Engineer: This site mixes acidic and basic side chains with small nonpolar patches, spread over helices and an exposed loop. A binder has to cover those patches without burying charges that lack a partner. The target is 2,3-bisphosphoglycerate-dependent phosphoglycerate mutase from Rhodobacterales, and the binder is an antibody Fv.

The target sequence: MTPLGHRRLILTRHAKSAWDDPNLADHDRPLNDRGRRSALALGDWMASRGYEPEEVLCSSAARTQETWAMIASAPLEVRPLLRIEAGLYQAGPEKMLSILKTATQPTVMMLGHNPGISELAALLPARLPMDPDFRRYPTGATLVVDFQVDDWAQVEPGQGSVMDFVRLDGRN

The starting design: VH: QVQLVQSGAEVKKPGASVKVSCKAFGYTKRIRRAHWVRQAPGQGLEWVGWISGRGGTANYAQKFQGRVTMTRDTSISTAYMELSRLRSDDTAVYYCARDLYNTPNRLIWGQGTMVTVSS VL: DIQMTQSPSSVSASVGDRVTIACRASESILALLNWYQQRPGKAPQLLIYAASLLLSGVPSRFSGSGSGTDFTLTINSLQPEDFATYYCQQSLNFSGTFGGGTKLEIK

The predicted pose of the binder on its target:
Amino acid sequence: MTPLGHRRLILTRHAKSAWDDPNLADHDRPLNDRGRRSALALGDWMASRGYEPEEVLCSSAARTQETWAMIASAPLEVRPLLRIEAGLYQAGPEKMLSILKTATQPTVMMLGHNPGISELAALLPARLPMDPDFRRYPTGATLVVDFQVDDWAQVEPGQGSVMDFVRLDGRN
Amino acid sequence: QVQLVQSGAEVKKPGASVKVSCKAFGYTKRIRRAHWVRQAPGQGLEWVGWISGRGGTANYAQKFQGRVTMTRDTSISTAYMELSRLRSDDTAVYYCARDLYNTPNRLIWGQGTMVTVSS
Amino acid sequence: DIQMTQSPSSVSASVGDRVTIACRASESILALLNWYQQRPGKAPQLLIYAASLLLSGVPSRFSGSGSGTDFTLTINSLQPEDFATYYCQQSLNFSGTFGGGTKLEIK
């Protein structure tokens, strides 16, 4: 009989990126102004809901790191362990899940890219969100999913309970 | 709306401690972190640190680590900053500021508290 | 801590002028830069966040640009109320280091 555990995943696709400098490598493309606005709004939403990450698994891309930095400028009450993971850059869902299993804190945020992150979002829950944006998982899409496990290494596809799903588009 | 009122001016001798308070009035349920920023006469702004509004976790600028303690009493919507082992170069106006969520103006400021350290 | 270097330390200008203020971070802060205005005897007020985003109610003559380590604040067609001191602040990694300030004085 395993002791009761609770693990929360906040699974976020980076906010809208800029397209205006053709000399930048894809890895180095930053957010645009709309993306910065939406990432800040996401941070406010997380603070209002009490979705406070204790550990952050962030792709090494400029746009994912900037998305986290904007979220972190919101009035979150907890300073998380930040892990920059090059392995999340353009990763498939199996790679993302393997990195998630290495996490140590009860509440984890993962920041990544389509198509891998939308595929992972579809694999983890027992029941998928009804929201029509869920399948597309647009920039800034965020799933909050809970697991009744003692350790992240115990997470398997289909075990998650969806607590929330949101897409903030940066409009006022 | 929310307003911040800080405690009154203080005069201290070197080696003493000072504790500045910052009380929030109005609709305080949206208030989160308390930031402290100081400004010596004729000088620029200097970030001292912040404390969470709920969890009690504090983050201090390296310069103040070991001399500053930030606390809060949520029952009276009040944040505190205590600075110990005062020196003359700690003479400054000390501002508190509080984060708000779900508002265009994400930060509200107190009026400042003058702390004078002289022998 | 990330150090913020602001230049110039002061500038004299006339109403109607264009003024540019620079801010340099000791390491990349992405776009996590705020600009504040402080009038004498008053608390600072936020003008710009995320390097380039104007806070609601800030006049459009203010603009910010930059990312990484180099940032600018530009004031077009200076008005009498703009004579104040301006500060940059980085907000990366739960810290809030300020630049040294730029005092904008009437010529």
């Amino acid at each position: 009989m395993t002791p009761l555990g609770h693990r929360r995943l906040i699974l976020t696709r980076h906010a809208k990126s800029a397209w205006d400098d053709p000399n930048l490598a894809d890895h180095d493309r930053p957010l645009n102004d709309r993306g910065r606005r939406s990432a800040l709004a996401l941070g406010d939403w997380m603070a209002s809901r009490g979705y406070e990450p204790e550990e952050v698994l962030c792709s090494s891309a400029a746009r994912t790191q900037e998305t986290w930095a904007m979220i972190a400028s919101a009035p979150l009450e907890v300073r998380p362990l930040l892990r920059i993971e090059a392995g999340l850059y353009q990763a498939g869902p199996e790679k993302m899940l393997s990195i998630l299993k290495t996490a140590t804190q009860p509440t984890v945020m993962m920041l990544g890219h389509n198509p891998g992150i939308s595929e992972l979002a579809a694999l983890l829950p027992a029941r998928l969100p009804m929201d029509p944006d869920f399948r597309r998982y647009p920039t800034g899409a965020t799933l909050v999913v809970d697991f009744q496990v003692d350790d992240w290494a115990q997470v398997e596809p289909g075990q998650g309970s969806v607590m929330d799903f949101v897409r903030l588009d940066g409009r006022n | 709306q929310v307003q911040l009122v800080q405690s009154g001016a203080e005069v201290k001798k070197p080696g003493a401690s000072v504790k500045v308070s910052c009380k929030a009035f109005g609709y305080t349920k949206r208030i989160r972190r308390a930031h402290w920023v100081r400004q010596a006469p004729g000088q620029g702004l200097e970030w001292v640190g912040w404390i969470s509004g709920r969890g009690g976790t504090a983050n201090y600028a390296q310069k103040f680590q070991g001399r500053v303690t930030m606390t809060r009493d949520t029952s009276i919507s009040t944040a505190y900053m205590e600075l110990s082992r005062l020196r003359s170069d700690d003479t400054a106006v000390y501002y508190c500021a509080r984060d708000l969520y779900n508002t265009p103006n994400r930060l509200i400021w107190g009026q400042g508290t003058m702390v004078t350290v002289s022998s | 801590d990330i150090q913020m270097t602001q230049s110039p330390s002061s500038v004299s200008a006339s109403v109607g002028d264009r003024v540019t203020i620079a801010c340099r971070a000791s390491e990349s802060i992405l776009a996590l830069l705020n600009w504040y205005q402080q009038r004498p005897g008053k608390a600072p007020q936020l003008l710009i966040y995320a390097a380039s985003l104007l806070l609601s109610g800030v006049p459009s003559r203010f603009s910010g640009s930059g990312s990484g380590t180099d940032f600018t604040l530009t004031i077009n067609s200076l008005q009498p109320e703009d004579f104040a001191t301006y500060y940059c602040q980085q907000s990366l990694n739960f810290s809030g280091t300020f630049g040294g300030g730029t005092k904008l004085e009437i010529k």

Analyst: The structures and outcomes here are all computed, with nothing measured. HC and LC mark the binder's heavy and light chains, each numbered sequentially. Initially, HC mostly faces the loop around target P75 and E77, while LC lies along the helices and reaches target R79.

Engineer: The first candidate is HC D99N. This CDR-H3 aspartate rests against target P75. What does removing its charge do?

Analyst: It ranks about level with the start, which remains the working design. The asparagine still meets target P75, HC R33 gains a hydrogen bond to the backbone of target L76, and HC Y101 reaches target A47. The charge appears dispensable here.

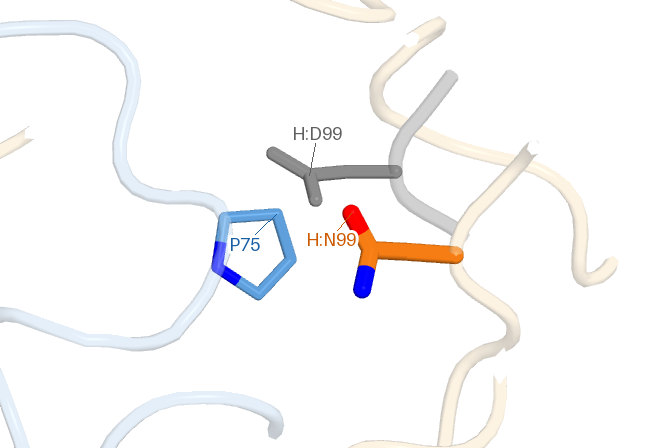
HC D99N beside target P75, with the old side chain gray, the new one orange and target residues blue. Here and below, any dashes link polar atoms that lie close in one sampled model; the discussion ignores those that don't recur across predictions.

Engineer: What about HC R33W + LC F94D? The arginine hydrogen-bonds to the backbone of target A74 and leans on P75. The phenylalanine lies against target A72, R79 and P80.

Analyst: Predicted affinity is far lower, and the binder cannot be placed reliably. Losing either the arginine's hydrogen bond or the phenylalanine's packing could be responsible, but this pair cannot separate them.

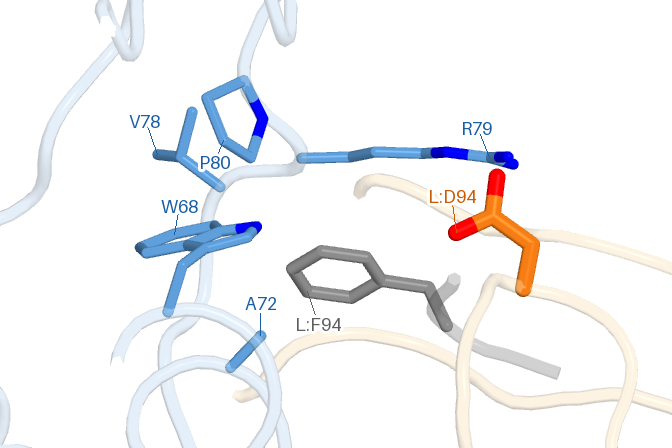
LC F94D, overlaid on the earlier design's pose, with target W68, A72, V78, R79 and P80.

Engineer: Take HC S52Y + HC G55D, in CDR-H2. The serine contacts target E77, and the glycine just grazes it.

Analyst: That candidate ranks lower. Its pose is uncertain, so I can only suggest that tyrosine crowds the loop, or that aspartate brings a repelling charge near target E77.

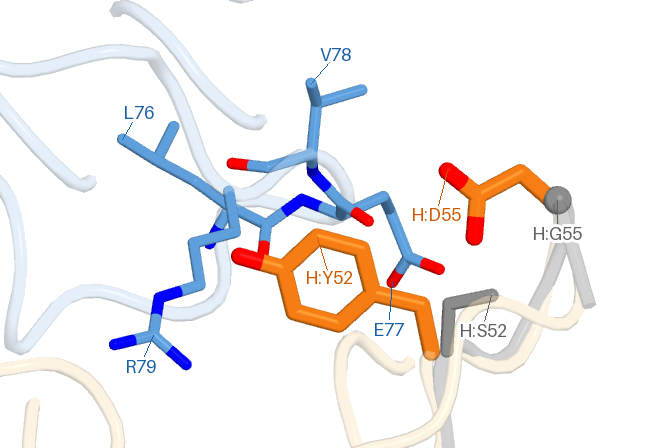
HC S52Y + HC G55D, overlaid on the earlier design's pose, with target L76, E77, V78 and R79.

Engineer: HC I31 has no consistent contact with the target. How does HC I31L fare?

Analyst: The ranking is essentially unchanged, so isoleucine stays. Leucine finds no partner either, and although LC F94 loses its contact with target A72, that has no evident cost.

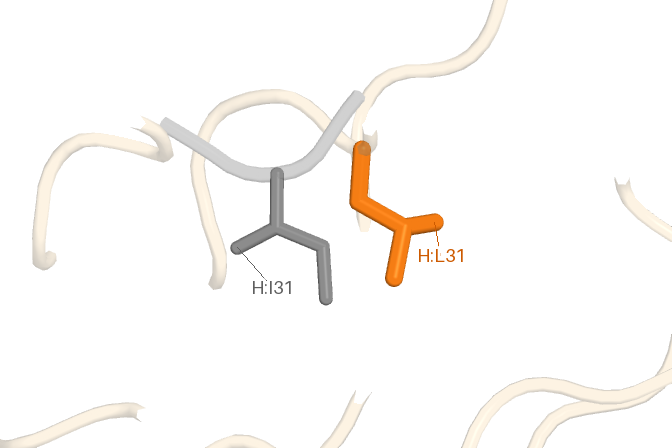
HC I31L, with no target residue near enough to draw.

Engineer: LC F94V replaces only the CDR-L3 ring that meets target A72, R79 and P80. What happens?

Analyst: It is computed to be strongly unfavorable, and no dependable pose emerges. Valine is nonpolar but short and branched, so it probably cannot span the surface that the flat ring covers.

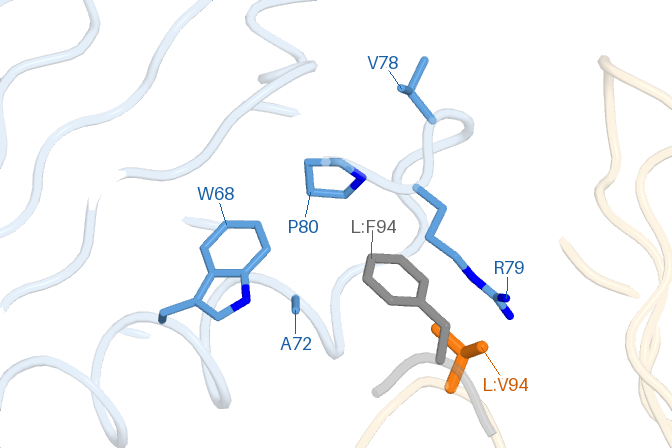
LC F94V with target W68, A72, V78, R79 and P80.

Engineer: And HC N102T? That CDR-H3 asparagine only brushes target D44 and S48.

Analyst: Predicted affinity is lower. Threonine keeps a faint contact with target D44, while LC F94 loses target P80. Branching near the backbone might alter the loop's shape, though the local contacts explain little.

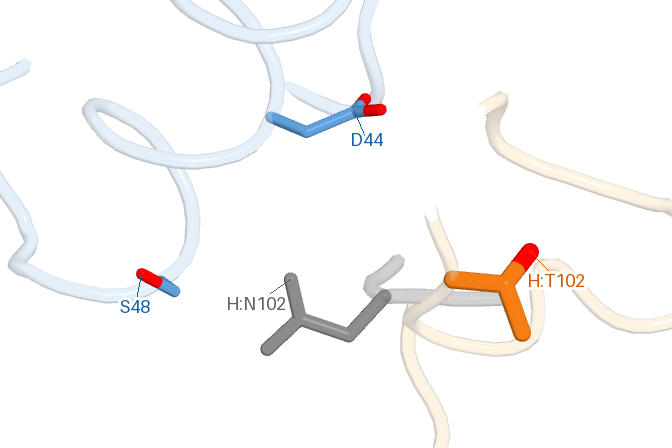
HC N102T near target D44 and S48.

Engineer: LC F94N puts an amide where the ring meets target A72, R79 and P80. How does it compare?

Analyst: It ranks lower than the working design. Asparagine makes no lasting contact, and HC D99 comes away from target P75. Loss of the broad ring is again the likely cause. Since valine fares worse than this polar residue, nonpolar character alone does not seem to be what matters.

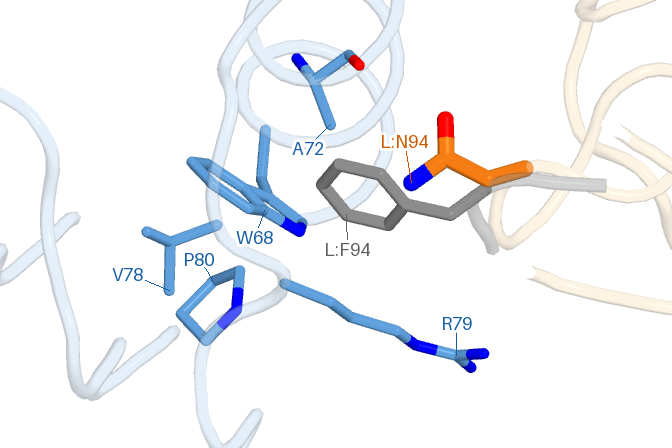
LC F94N with target W68, A72, V78, R79 and P80.

Engineer: Consider LC L53R + LC N93S. The leucine lies across target D33, R36 and R37, and the asparagine makes a backbone hydrogen bond to target R79.

Analyst: The pair ranks far lower, with no trustworthy pose. An arginine could pair with target D33, but it would also sit beside two target arginines. Repulsion is plausible, although the serine replacement may contribute too.

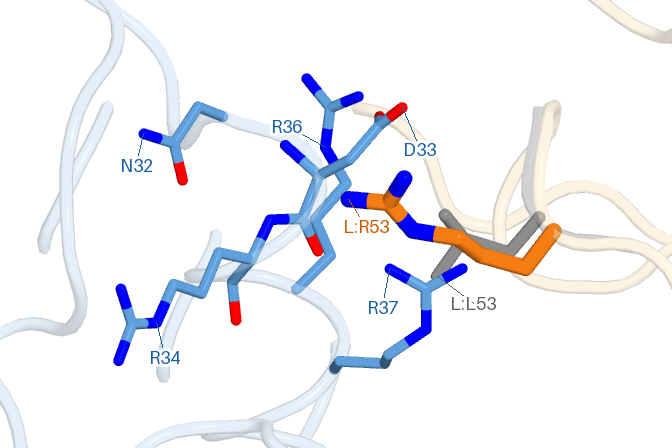
LC L53R, overlaid on the earlier design's pose, with target N32, D33, R34, R36 and R37.

Engineer: HC Y101 in CDR-H3 sits against target S48. What does HC Y101L do?

Analyst: It is computed to be favorable and becomes the working design. Leucine contacts target D44, A47, S48 and P75, bridging helix and loop. Its smaller, more flexible side chain probably fits between them better than a rigid ring.

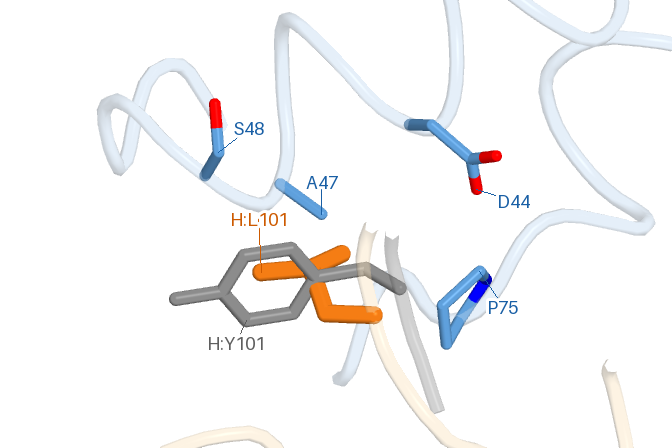
HC Y101L with target D44, A47, S48 and P75.

Engineer: On that background comes HC T103E, at a threonine with no stable target contact.

Analyst: Predicted affinity is higher, and the replacement is carried forward. Glutamate only skims target D44, while neighboring HC N102 gains a backbone hydrogen bond to that residue. Two acids are unlikely to attract each other, so the benefit may come from a shift in the CDR-H3 backbone.

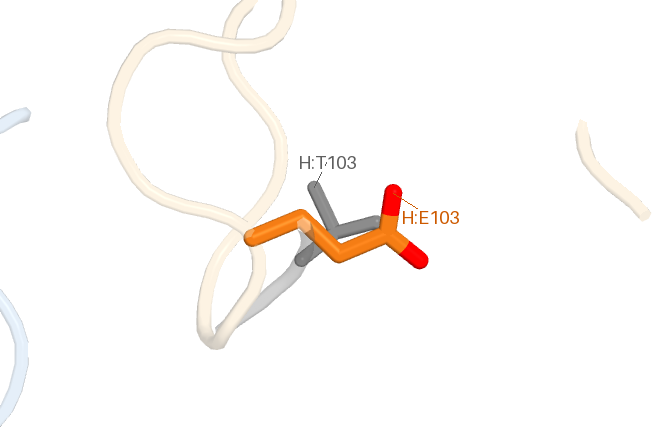
HC T103E, with no target residue within drawing distance.

Engineer: What of LC L92I, where leucine lightly touches target A69?

Analyst: It makes no appreciable difference to the ranking and is not kept. Isoleucine has no persistent contact, which suggests that the original touch contributes little.

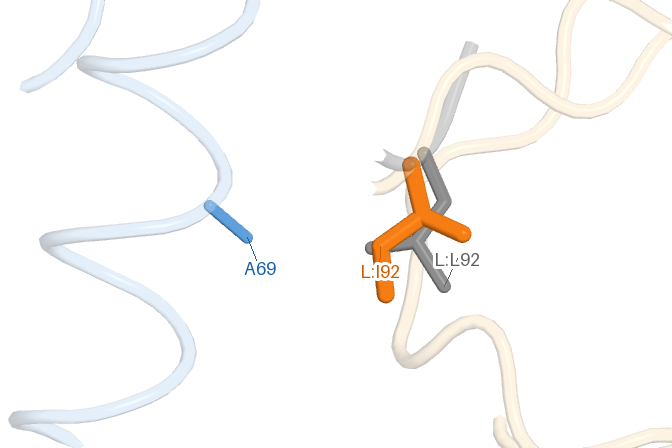
LC L92I near target A69.

Engineer: HC T57 is at the fringe of target E77. How does HC T57N come out?

Analyst: About even, so threonine stays. Asparagine settles against target E77 and hydrogen-bonds to its backbone. The new bond may merely repay the cost of taking those polar groups out of water.

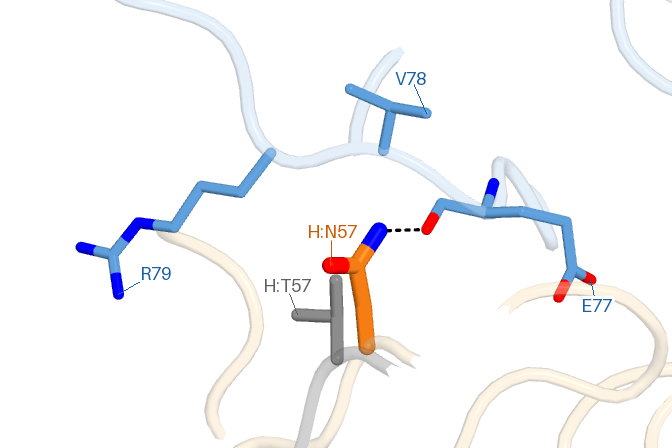
HC T57N with target E77, V78 and R79.

Engineer: In the working design, HC R33 hydrogen-bonds to the backbone of target S73 and rests on P75. What follows from HC R33E?

Analyst: Predicted affinity is much lower. Glutamate hardly reaches target P75, HC S52 and HC G53 lose their contacts with target E77, and HC N59 loses its hydrogen bond to target R79. Glutamate cannot donate to a backbone carbonyl as arginine can, and target E77 may repel it, which could loosen the hold on the whole loop.

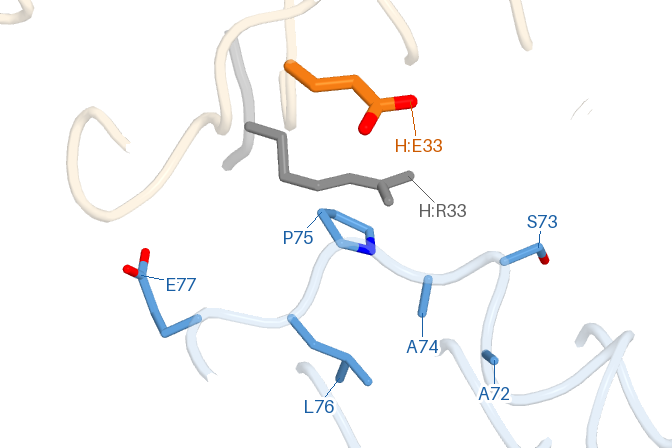
HC R33E beside the target stretch from A72 to E77.

Engineer: LC L92R puts a charge in place of the leucine that grazes target A69. What is the result?

Analyst: It is computed to be roughly neutral, and leucine is retained. Arginine makes only a glancing contact with target Q65. Together with the isoleucine result, this suggests a tolerant position on the rim.

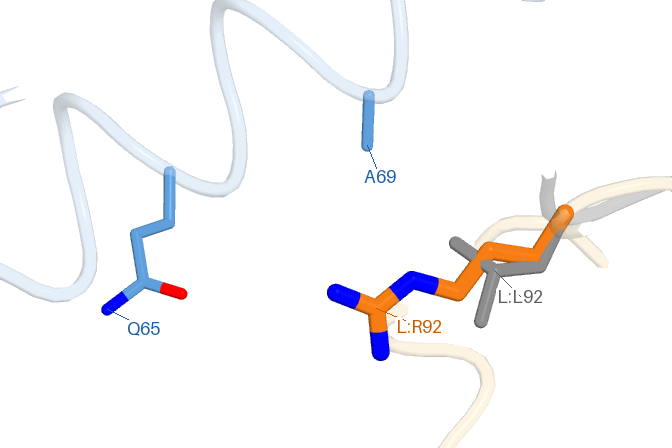
LC L92R near target Q65 and A69.

Engineer: HC G53 makes a backbone hydrogen bond to target E77. What about HC G53Q?

Analyst: The candidate ranks about the same, leaving the working design as it is. Glutamine preserves the bond, presumably because it depends on the main chain, and the added side chain finds no partner.

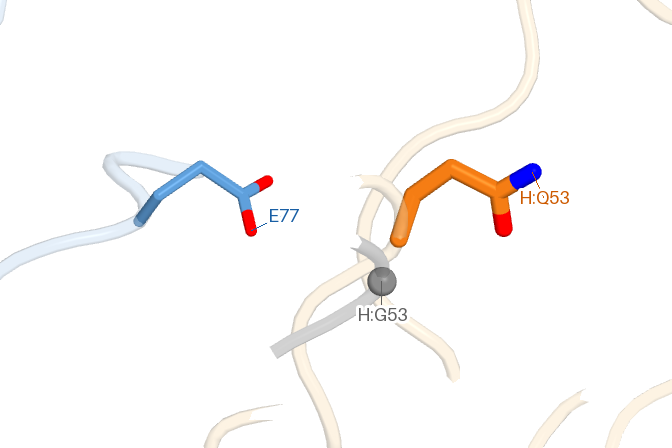
HC G53Q beside target E77.

Engineer: LC L32V shortens a CDR-L1 side chain that contacts target A69 and M70. How does it rank?

Analyst: Higher, so valine joins the working design. It keeps the contact with target A69 and gives up M70. A compact side chain may let LC sit more comfortably on the helix, but the contacts alone do not explain the gain.

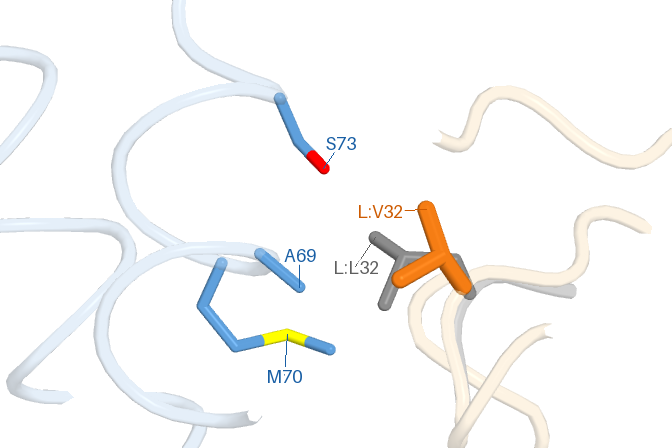
LC L32V with target A69, M70 and S73.

Engineer: Take HC S52G + HC G55A. The serine lies against target E77, which the glycine only brushes.

Analyst: The pair is computed to be favorable and is kept. HC G52 now scarcely meets target E77, while HC A55 presses against it and forms a backbone hydrogen bond. HC W50 gains contact with that glutamate as HC R32 loses it. HC R54 adds a salt bridge to target E52, and LC A50 reaches target R36. Small residues may let CDR-H2 close around target E77 in a way that tyrosine and aspartate do not, though neither replacement can be credited alone.

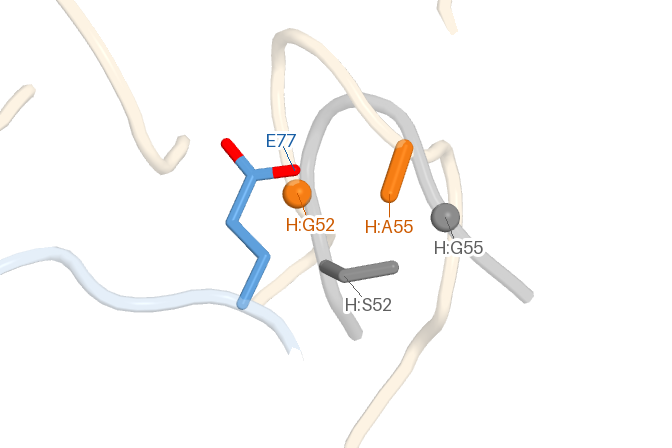
HC S52G + HC G55A around target E77.

Engineer: Which design is best overall?

Analyst: The one carrying HC S52G + HC G55A + HC Y101L + HC T103E + LC L32V. It ranks far higher than the start, and its interface is predicted with confidence.

Its sequence: VH: QVQLVQSGAEVKKPGASVKVSCKAFGYTKRIRRAHWVRQAPGQGLEWVGWIGGRAGTANYAQKFQGRVTMTRDTSISTAYMELSRLRSDDTAVYYCARDLLNEPNRLIWGQGTMVTVSS VL: DIQMTQSPSSVSASVGDRVTIACRASESILAVLNWYQQRPGKAPQLLIYAASLLLSGVPSRFSGSGSGTDFTLTINSLQPEDFATYYCQQSLNFSGTFGGGTKLEIK

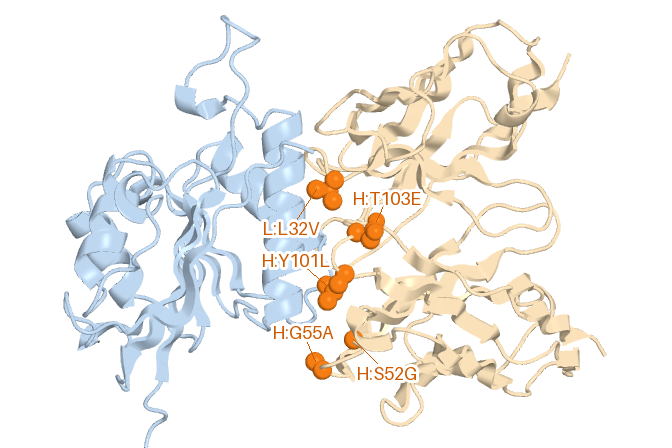
The final complex, with the target pale blue, the binder pale orange and side chains that differ from the start as orange spheres.

Engineer: So what does this target want from a binder?

Analyst: At the target's loop, the predictions favor arginine at HC 33, bonding to the backbone beside target P75, and a broad aromatic ring at LC 94, lying on target L76, V78, R79 and P80. They favor glycine and alanine together at HC 52 and 55, in a CDR-H2 that holds target E77 through backbone hydrogen bonds while HC R54 pairs with target E52.

Along the helices, they favor modest aliphatic side chains, leucine at HC 101 and valine at LC 32, with asparagine at HC 102 and glutamate at HC 103 near target D44. LC Y49, A50, S52 and L53 cover the patch around target D33, R36 and L40, although no candidate tests them singly. HC 31, 53, 57 and 99 and LC 92 accept the replacements tried without clear gain.

The predictions argue against an acid at HC 33, a smaller residue at LC 94 and threonine at HC 102. Less certainly, since the evidence comes from paired replacements, they also discourage bulk or negative charge beside target E77 and an added positive charge beside target R36 and R37.